# Editing a minibinder against a transcobalamin-like domain protein

Our target is a transcobalamin-like C-terminal domain-containing protein: MFSKKRTTLTITILILTASALSGCTSDTEPLAEDEIGDLSVVVTLDFVDQGNQTANLADRLNDGSITFDPVHVAPNVTAYRVMEALQLRENFTIDVTYYVGMGAFVHTIDGVSGADDWSTYWGFYHEGEMADVGASSFEITSDTNLSWIITPA

Our starting point is a helical minibinder of 92 residues: SRSGMSQGDMPLVLFMKELHDNPVNDESYEYFLNLYDIEDKAERLKKIADFLEDLINFIRKDFTPEEVSQGKVDFLVKQRDKFREEYEKASQ

Here is the predicted structure of the unmutated complex.
């Protein structure tokens, strides 16, 4: 008598050590006094061809992009904290999911997200090159140009 | 835990999580790639690309287009090619 295995296809991937979301939540706060400093962080958002889908920034975009006035920070403030400060100052939203090994994954900026099929995503760039770490692990140590660009996967 | 993932790593991670969470048939298949102890950038890139090659070949052999669409296979092929190109640059 032959028995058939009843199994669910499970492809368990440890490629990037990402795992289930941790349950940490917090309100977005302005920069604390010890986070303010002399380092100039200039952030550009580039929605590429999706600028007309933005919730709050549409009228401020130039050819799908916007460069904000600098955020001034103390050393070792993270690029993610800079984004939270801009979210408050410039009246747009960022939506994130937290992953072990990644920290905050920014998937939606001002209501614009990467494609549902993962063919595009929000790329995080430092000085025109893709950053090797997530924004919550990117510490500011000098005057810095950062950008967030809808990017092919 | 180690932090070393970037925004650009997440499309593949989330694609694989979607496949994991949405089983395609009654069979269980487990593929593991543990990068935790690998510090060398080129070695990590090669292992990811080789893993994707094996996964693509496994899907092409054992799954129908109704179970795993050509679009999903094409995404994996594109990701494999991306990591191979990055490996070649890192190993120059």
């Amino acid at each position: 008598m032959f028995s058939k295995k009843r199994t669910t296809l499970t492809i368990t991937i440890l490629i990037l050590t990402a795992s289930a979301l941790s349950g940490c939540t917090s309100d977005t706060e302005p920069l604390a006094e010890d986070e303010i400093g002399d380092l100039s962080v200039v952030v550009t958002l580039d929605f590429v061809d999706q600028g007309n889908q933005t919730a709050n920034l549409a009228d401020r975009l130039n050819d799908g992009s916007i460069t904000f006035d600098p955020v001034h920070v103390a050393p070792n403030v993270t690029a993610y904290r800079v984004m939270e400060a801009l979210q408050l100052r410039e009246n747009f939203t960022i939506d994130v999911t937290y992953y072990v090994g990644m920290g905050a994954f920014v998937h939606t900026i001002d209501g614009v997200s990467g494609a549902d099929d993962w063919s595009t995503y929000w790329g995080f760039y430092h000085e025109g090159e893709m950053a090797d770490v997530g924004a919550s692990s990117f510490e500011i140590t000098s005057d810095t140009n950062l950008s967030w660009i809808i990017t092919p996967a | 835990s180690r932090s070393g993932m970037s925004q650009g790593d997440m499309p593949l991670v989330l694609f694989m999580k979607e496949l994991h969470d949405n089983p395609v048939n009654d069979e269980s298949y487990e593929y593991f790639l543990n990068l935790y102890d690998i510090e060398d950038k080129a070695e990590r890139l090669k292992k990811i690309a080789d893993f994707l090659e094996d996964l693509i070949n496994f899907i092409r052999k054992d799954f129908t287009p109704e179970e795993v669409s050509q679009g999903k296979v094409d995404f994996l092929v594109k990701q494999r090619d991306k990591f191979r190109e990055e490996y070649e640059k890192a190993s120059q």

Let's begin with the site. The target presents aromatic side chains on its strands, including Phe105, Tyr121 and Trp148, alongside loops carrying Tyr99, Met102, Trp118 and Asp132. The binder meets this surface mainly with its opening loop and first helix, with help from Phe75 in its fourth helix.

Nothing here is measured in an experiment; every structure and binding effect is a computational prediction. A script applies each set of edits to the best design so far, which we'll call the working design.

## 1. S6T/Y36F

We start in the binder's opening loop, where Ser6 rests against target Asp132 and Val133. Binder Tyr36, in helix 2, has no lasting contact with the target.

Predicted affinity is higher, and this becomes the working design. Thr6 keeps the same neighbors, but the binder shifts: its Met5 loses a backbone hydrogen bond to target Gly134, while its His20, Asp21 and Pro23 gain hydrogen bonds with target Lys5. The repositioning may help, though we can't credit either edit alone.

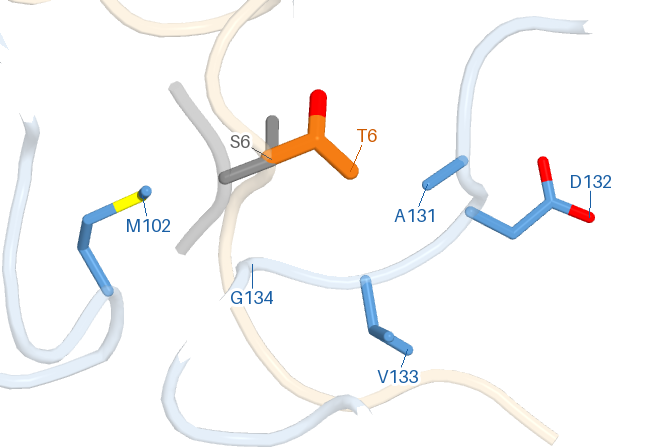
S6T beside target Asp132 and Val133, with the old side chain gray, the new one orange and target residues blue. Each close-up shows one of several predicted models, with close polar atoms joined by dashes; the text follows the consensus of the predictions, so the two can differ.

## 2. L14A/E30W

Binder Leu14, in helix 1, nestles among target Tyr99, Phe105 and Trp118. Glu30, in helix 2, touches target Ile15.

This time predicted affinity is much lower, so we drop both edits. Ala14 only grazes Tyr99 and Trp118, and Trp30 finds no stable partner. Trimming leucine to a methyl group probably leaves a gap between the aromatic rings, although E30W may share the blame.

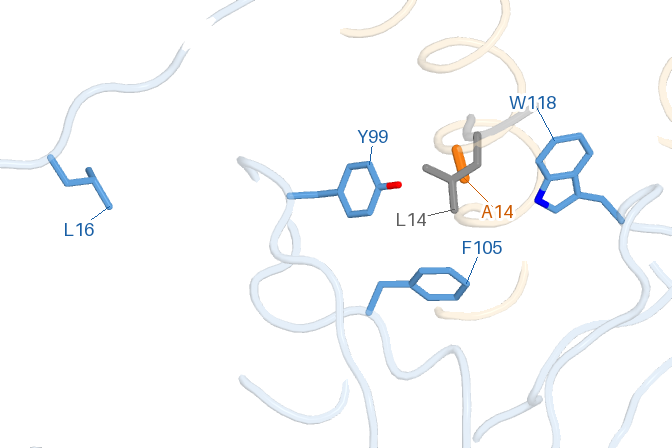
L14A with target Tyr99, Phe105 and Trp118.

## 3. F15Y/F58M/Q79K

Here three binder helices change. Phe15 lies against target Trp118, Phe58 meets target Phe2 and Ser3, and Gln79 brushes target Ala153.

The design is set aside with much lower predicted affinity. Tyr15 keeps Trp118 and adds a hydrogen bond to the backbone of target Asp117, while Lys79 remains peripheral. Met58 lets go of target Ser3, and binder Phe75 leaves Trp118. These modest changes don't readily explain so large a drop.

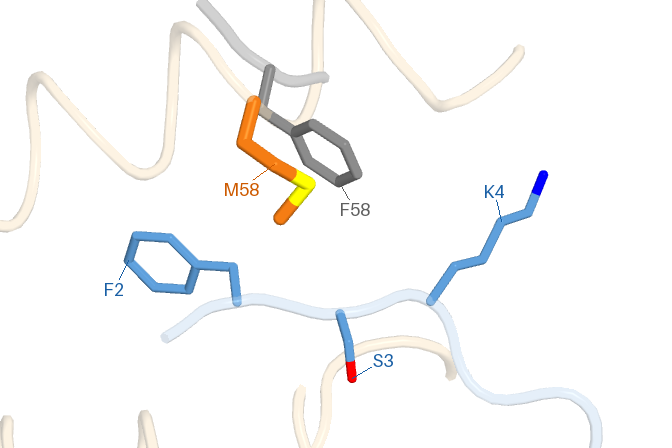
F58M near target Phe2, Ser3 and Lys4.

## 4. P23G/Y31F/K47E/N57D

Pro23, in a binder loop, shares a backbone hydrogen bond with target Lys5, and Tyr31 in helix 2 touches target Met1. Lys47 and Asn57, in helix 3, make no consistent contact.

We get higher predicted affinity and carry all four edits forward. Gly23 and Phe31 preserve the old contacts, and the new acids stay out of the interface. Elsewhere, binder Lys41 gains a salt bridge to target Asp132, while binder Asp21 loses its bond to Lys5. The new charge pair may contribute, which would make the benefit indirect.

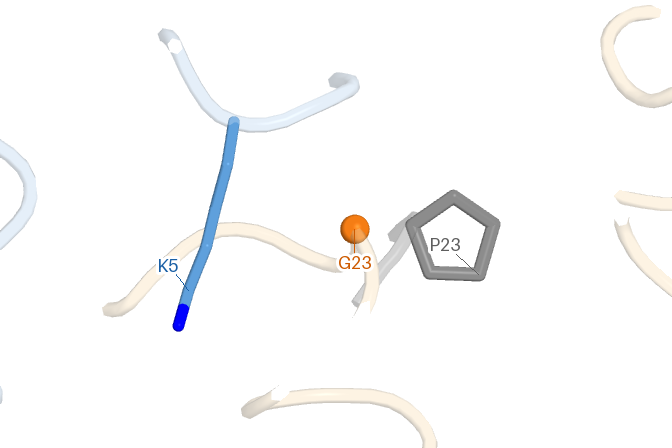
P23G next to target Lys5.

## 5. P11M/H20E/F63D

Back in helix 1, binder Pro11 sits against target Tyr121 and Ala153, and His20 just reaches target Lys5. Phe63, in a binder loop, contacts target Lys4.

Predicted affinity comes out higher, giving us a new working design. Met11 keeps proline's partners and adds target Phe105 and Trp118, while Glu20 and Asp63 have no persistent contacts. The binder resettles, restoring the bond from its Met5 to target Gly134. A long, flexible, nonpolar side chain plausibly fills the space among the rings better, but P11M isn't tested alone.

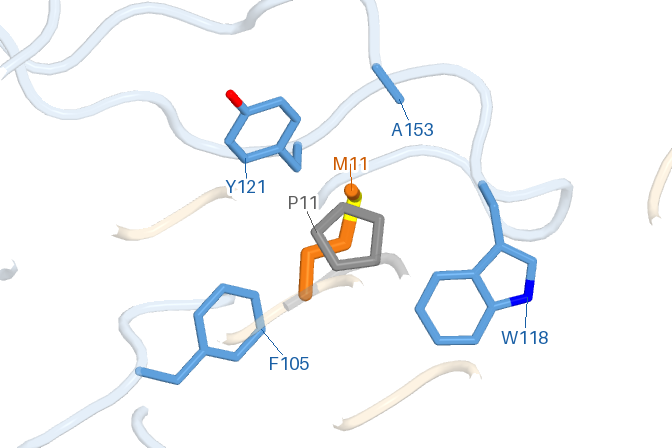
P11M among target Phe105, Trp118, Tyr121 and Ala153.

## 6. G4D/Q7Y/E18D/Y29W

Now consider binder Gln7, in helix 1. It fits against target Phe105, Val106, Tyr121 and Trp148, and hydrogen-bonds to the backbone of Val106 and Trp122. Binder Glu18 leans on target Trp118, Gly4 skims target Asp132 and Val133, and Tyr29 skims target Tyr99.

The result is much lower predicted affinity, and the working design stands. No reliable binding arrangement emerges. Tyrosine probably can't reproduce the glutamine amide's paired hydrogen bonds, though the other edits cloud that inference.

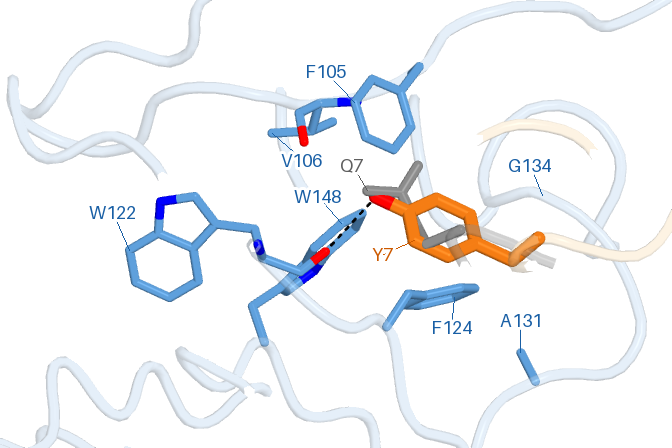
Q7Y with target Phe105, Val106, Trp122 and Trp148.

## 7. Q7P/L14F/L33M

This design replaces the binder's backbone-gripping Gln7 and its Leu14, which contacts target Tyr99, Phe105 and Trp118. Leu33, in helix 2, lightly touches target Val100 and Met102.

Predicted affinity is far lower, and we keep none of it. The binder moves, leaving Pro7 against target Met130 and Ala131. Phe14 lacks the Trp118 contact, and Met33 settles on Met102. Proline has no side-chain donor or acceptor, so the missing hydrogen bonds are a likely cause.

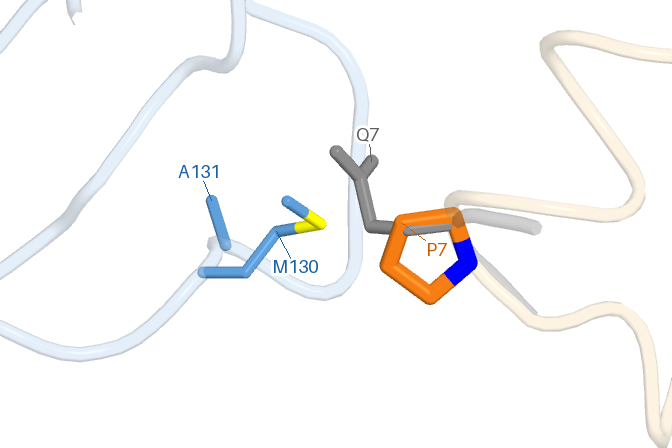
Q7P near target Met130 and Ala131, with the old binder laid onto the new pose.

## 8. R2H/Q7F/F15V

What about phenylalanine among the aromatic neighbors of binder Gln7? The accompanying edits replace Arg2, at the fringe of target Gly101 and Met102, and Phe15, on target Trp118.

With much lower predicted affinity, this design is discarded. In a shifted pose, Phe7 touches target Phe105, Tyr121 and Phe124, among others, but makes neither of glutamine's hydrogen bonds. Val15 still reaches Trp118, and His2 has no regular partner. Nonpolar contact seems a poor substitute for satisfying the target's backbone.

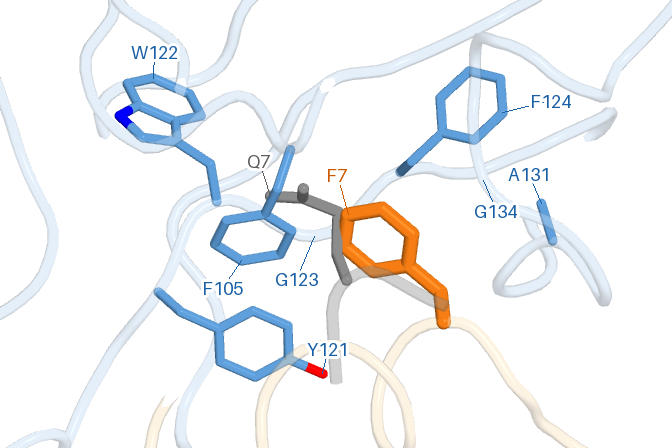
Q7F with target Phe105, Tyr121, Trp122 and Phe124.

## 9. T6W/M10K/L14R/F75E

Binder Thr6 touches target Asp132, and Met10 covers target Met102, Ala104 and Phe105. Binder Leu14 occupies its aromatic cluster, while Phe75 meets target Trp118 and Ala153.

Here predicted affinity is far lower, so the working design stays. The binder can't be placed with confidence. Putting three charges against a largely nonpolar surface probably costs too much in lost hydration, and bulky Trp6 may add crowding.

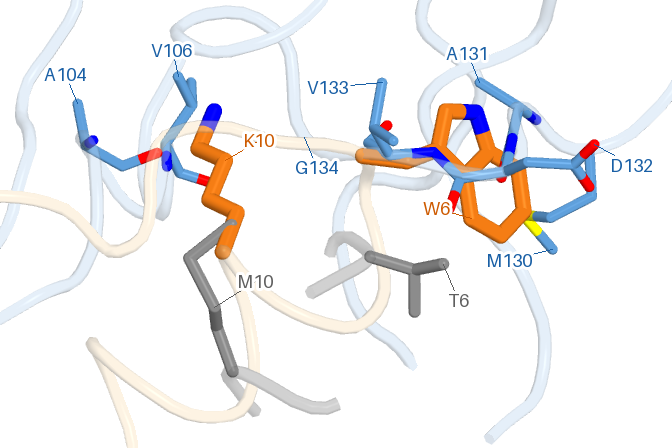
T6W/M10K near target Ala104, Val106 and Asp132, with the variant laid onto the earlier design's pose.

## 10. Q7N/L33K

Binder Gln7, bonded to target Val106 and Trp122, becomes an amide one carbon shorter. Binder Leu33, at the edge of target Val100 and Met102, becomes charged.

Predicted affinity is lower, and neither edit is kept. Asn7 retains both hydrogen bonds but no longer packs against target Val106 or Tyr121, and Lys33 makes no lasting contact. Binder Met11 also loses target Ala153, and Glu18 loses target Trp118. Perhaps the shorter amide reaches its partners at the expense of the helix's fit.

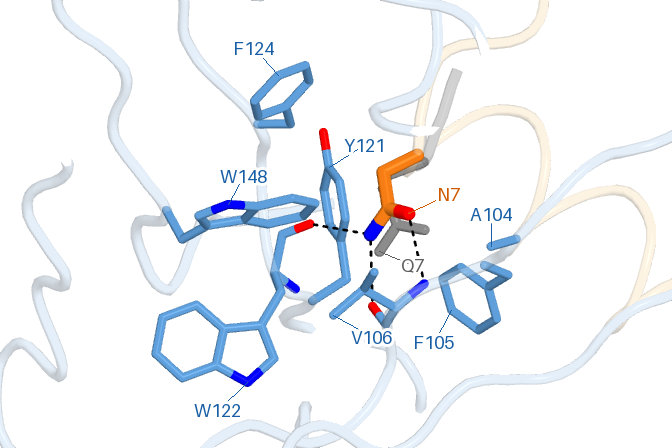
Q7N with target Phe105, Val106, Trp122 and Trp148.

## 11. Q7L/V13I

Next, leucine replaces binder Gln7, offering similar bulk beside target Phe105 and Trp148. Val13, also in helix 1, has no stable target contact in the working design.

We see much lower predicted affinity and leave both edits behind. There is no trustworthy pose to inspect. Since V13I is a mild change at a noncontacting position, losing the amide is the likelier explanation.

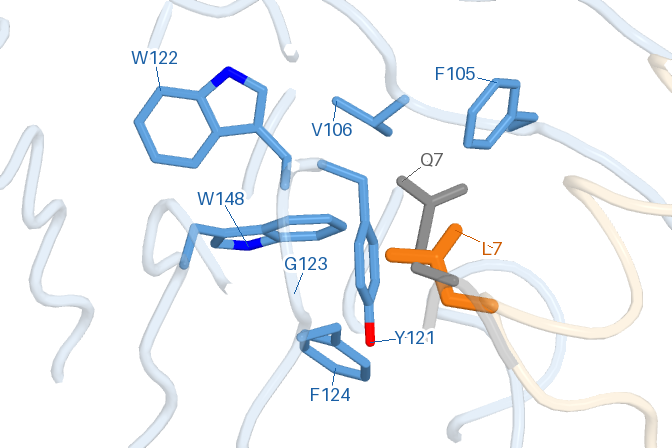
Q7L among target Phe105, Val106, Tyr121 and Trp122.

## 12. S3L/Q7N

Asparagine again replaces binder Gln7 at the target's Val106 and Trp122. Its companion edit is at Ser3 in the opening loop, which grazes target Val133 and Ser137.

The working design holds, because predicted affinity is lower. The pose shifts, and Leu3 finds no steady partner. Asn7 keeps the hydrogen bonds, with the same packing losses at binder positions 7, 11 and 18 as in design 10. Seeing this with two different companions points to the shorter side chain.

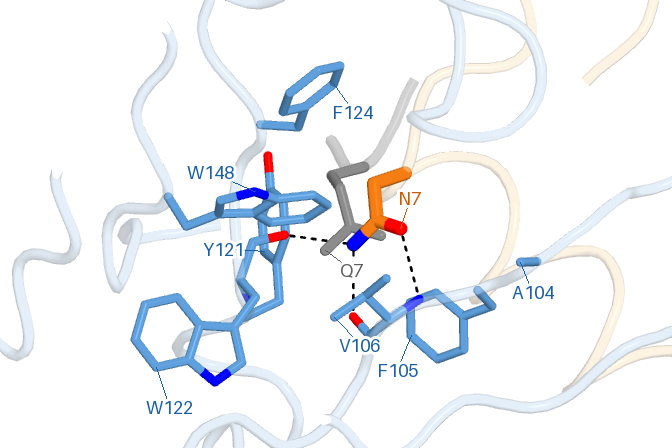
Q7N beside target Val106, Tyr121 and Trp122.

## 13. S3D/Q7F/F75Y

Here the binder's peripheral Ser3 and hydrogen-bonding Gln7 change together with Phe75, which lies against target Trp118 and Ala153.

Predicted affinity ends up much lower, and the edits are dropped. Tyr75 holds both contacts, while Asp3 has none that persist. The binder shifts, and Phe7 makes a backbone hydrogen bond with target Ala131 but none with Val106 or Trp122. As in design 8, losing the amide appears to unseat the helix.

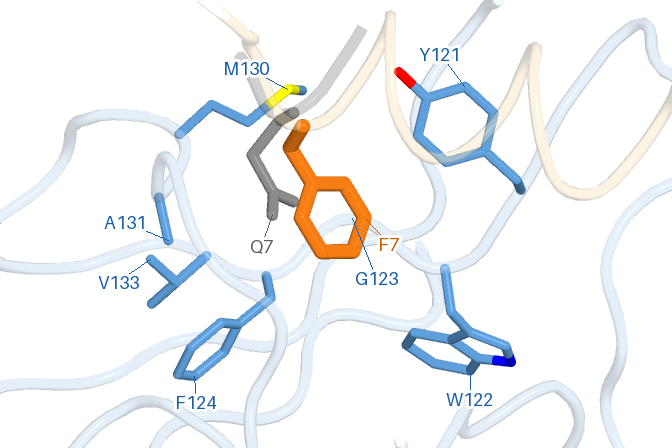
Q7F near target Tyr121, Phe124 and Ala131, with the old binder laid onto the new pose.

## 14. M11F/L14F/F75M/Q79T

Binder Met11, Leu14 and Phe75 all contact target Trp118, and the first two share target Phe105. Binder Gln79 only brushes target Ala153.

Predicted affinity is about the same, so we stay with the working design. Phe11 keeps all of methionine's partners, and Phe14 trades target Tyr99 for Thr97 and Met102, while binder Leu33 picks up Tyr99. Met75 retains only Ala153, and Thr79 disengages. This patch seems to accept different large nonpolar side chains, though gains and losses could be cancelling.

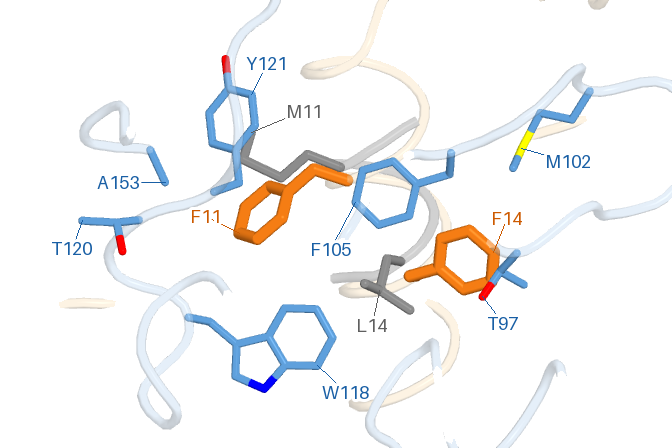
M11F/L14F with target Phe105, Trp118 and Tyr121, with the old binder laid onto the new pose.

## 15. M5F/F15W/E18Y

Binder Met5 touches target Met102 and shares a backbone hydrogen bond with Gly134. Binder Phe15 and Glu18 both rest on target Trp118.

This combination has far lower predicted affinity and isn't kept. Phe5 and Trp15 preserve their predecessors' contacts, but Tyr18 leaves Trp118 and only skims target Ile15. The pose shifts, and binder Met11 loses target Ala153. Larger rings may crowd the area around Trp118, but the contacts don't single out a cause.

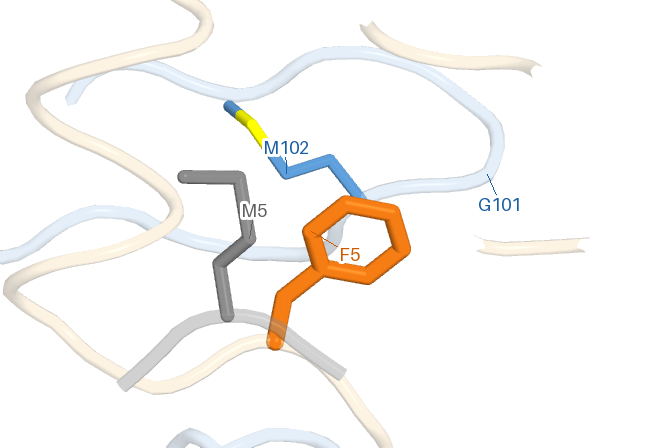
M5F beside target Gly101 and Met102.

## 16. T6S/M11F

Binder Thr6, against target Asp132, returns to serine. Binder Met11 becomes aromatic amid target Phe105, Trp118, Tyr121 and Ala153.

Predicted affinity is essentially unchanged, and the working design remains. Ser6 adds a backbone hydrogen bond with Asp132, and Phe11 keeps the same neighbors. Binder Gln7 exchanges target Tyr121 for Phe124, while Phe75 loses Trp118. Together with design 14, this suggests that position 11 accommodates phenylalanine about as well as methionine.

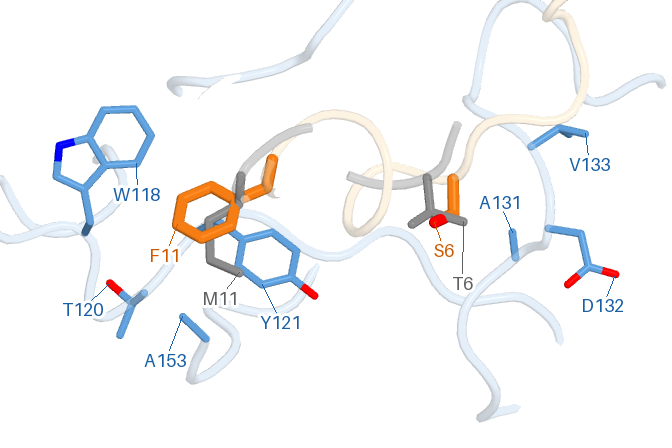
T6S/M11F with target Trp118, Tyr121, Asp132 and Ala153.

## What this target asks of a binder

The best overall is design 5, with much higher predicted affinity than the start. It carries S6T/P11M/H20E/P23G/Y31F/Y36F/K47E/N57D/F63D, and its interface is modelled with confidence.

Here is its sequence: SRSGMTQGDMMLVLFMKELEDNGVNDESYEFFLNLFDIEDKAERLKEIADFLEDLIDFIRKDDTPEEVSQGKVDFLVKQRDKFREEYEKASQ

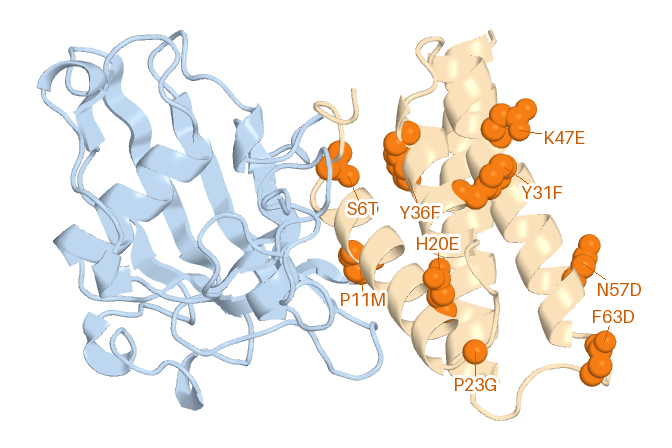
The whole final complex, with the target pale blue, the binder pale orange and side chains that differ from the start as orange spheres.

So what do the predictions favor? Most clearly, they favor glutamine at binder position 7, reaching among aromatic residues to the backbone of target Val106 and Trp122. Designs with asparagine there have lower predicted affinity, and those with leucine, proline, phenylalanine or tyrosine much lower, although each carries other edits too.

They also favor substantial nonpolar side chains along helix 1, facing target Phe105 and Trp118: methionine at 10, methionine or phenylalanine at 11, leucine or possibly phenylalanine at 14, and phenylalanine at 15. At the edges, binder Met5 bonds through its backbone to target Gly134, and serine or threonine at 6 suits target Asp132. In helix 4, Phe75 adds packing, while Lys78 and Lys82 hydrogen-bond to the backbone of the target's terminal Ala153.

The predictions argue against replacing the binder's Gln7, shrinking Leu14, charging the nonpolar face, or placing larger rings at positions 5, 15 and 18 together.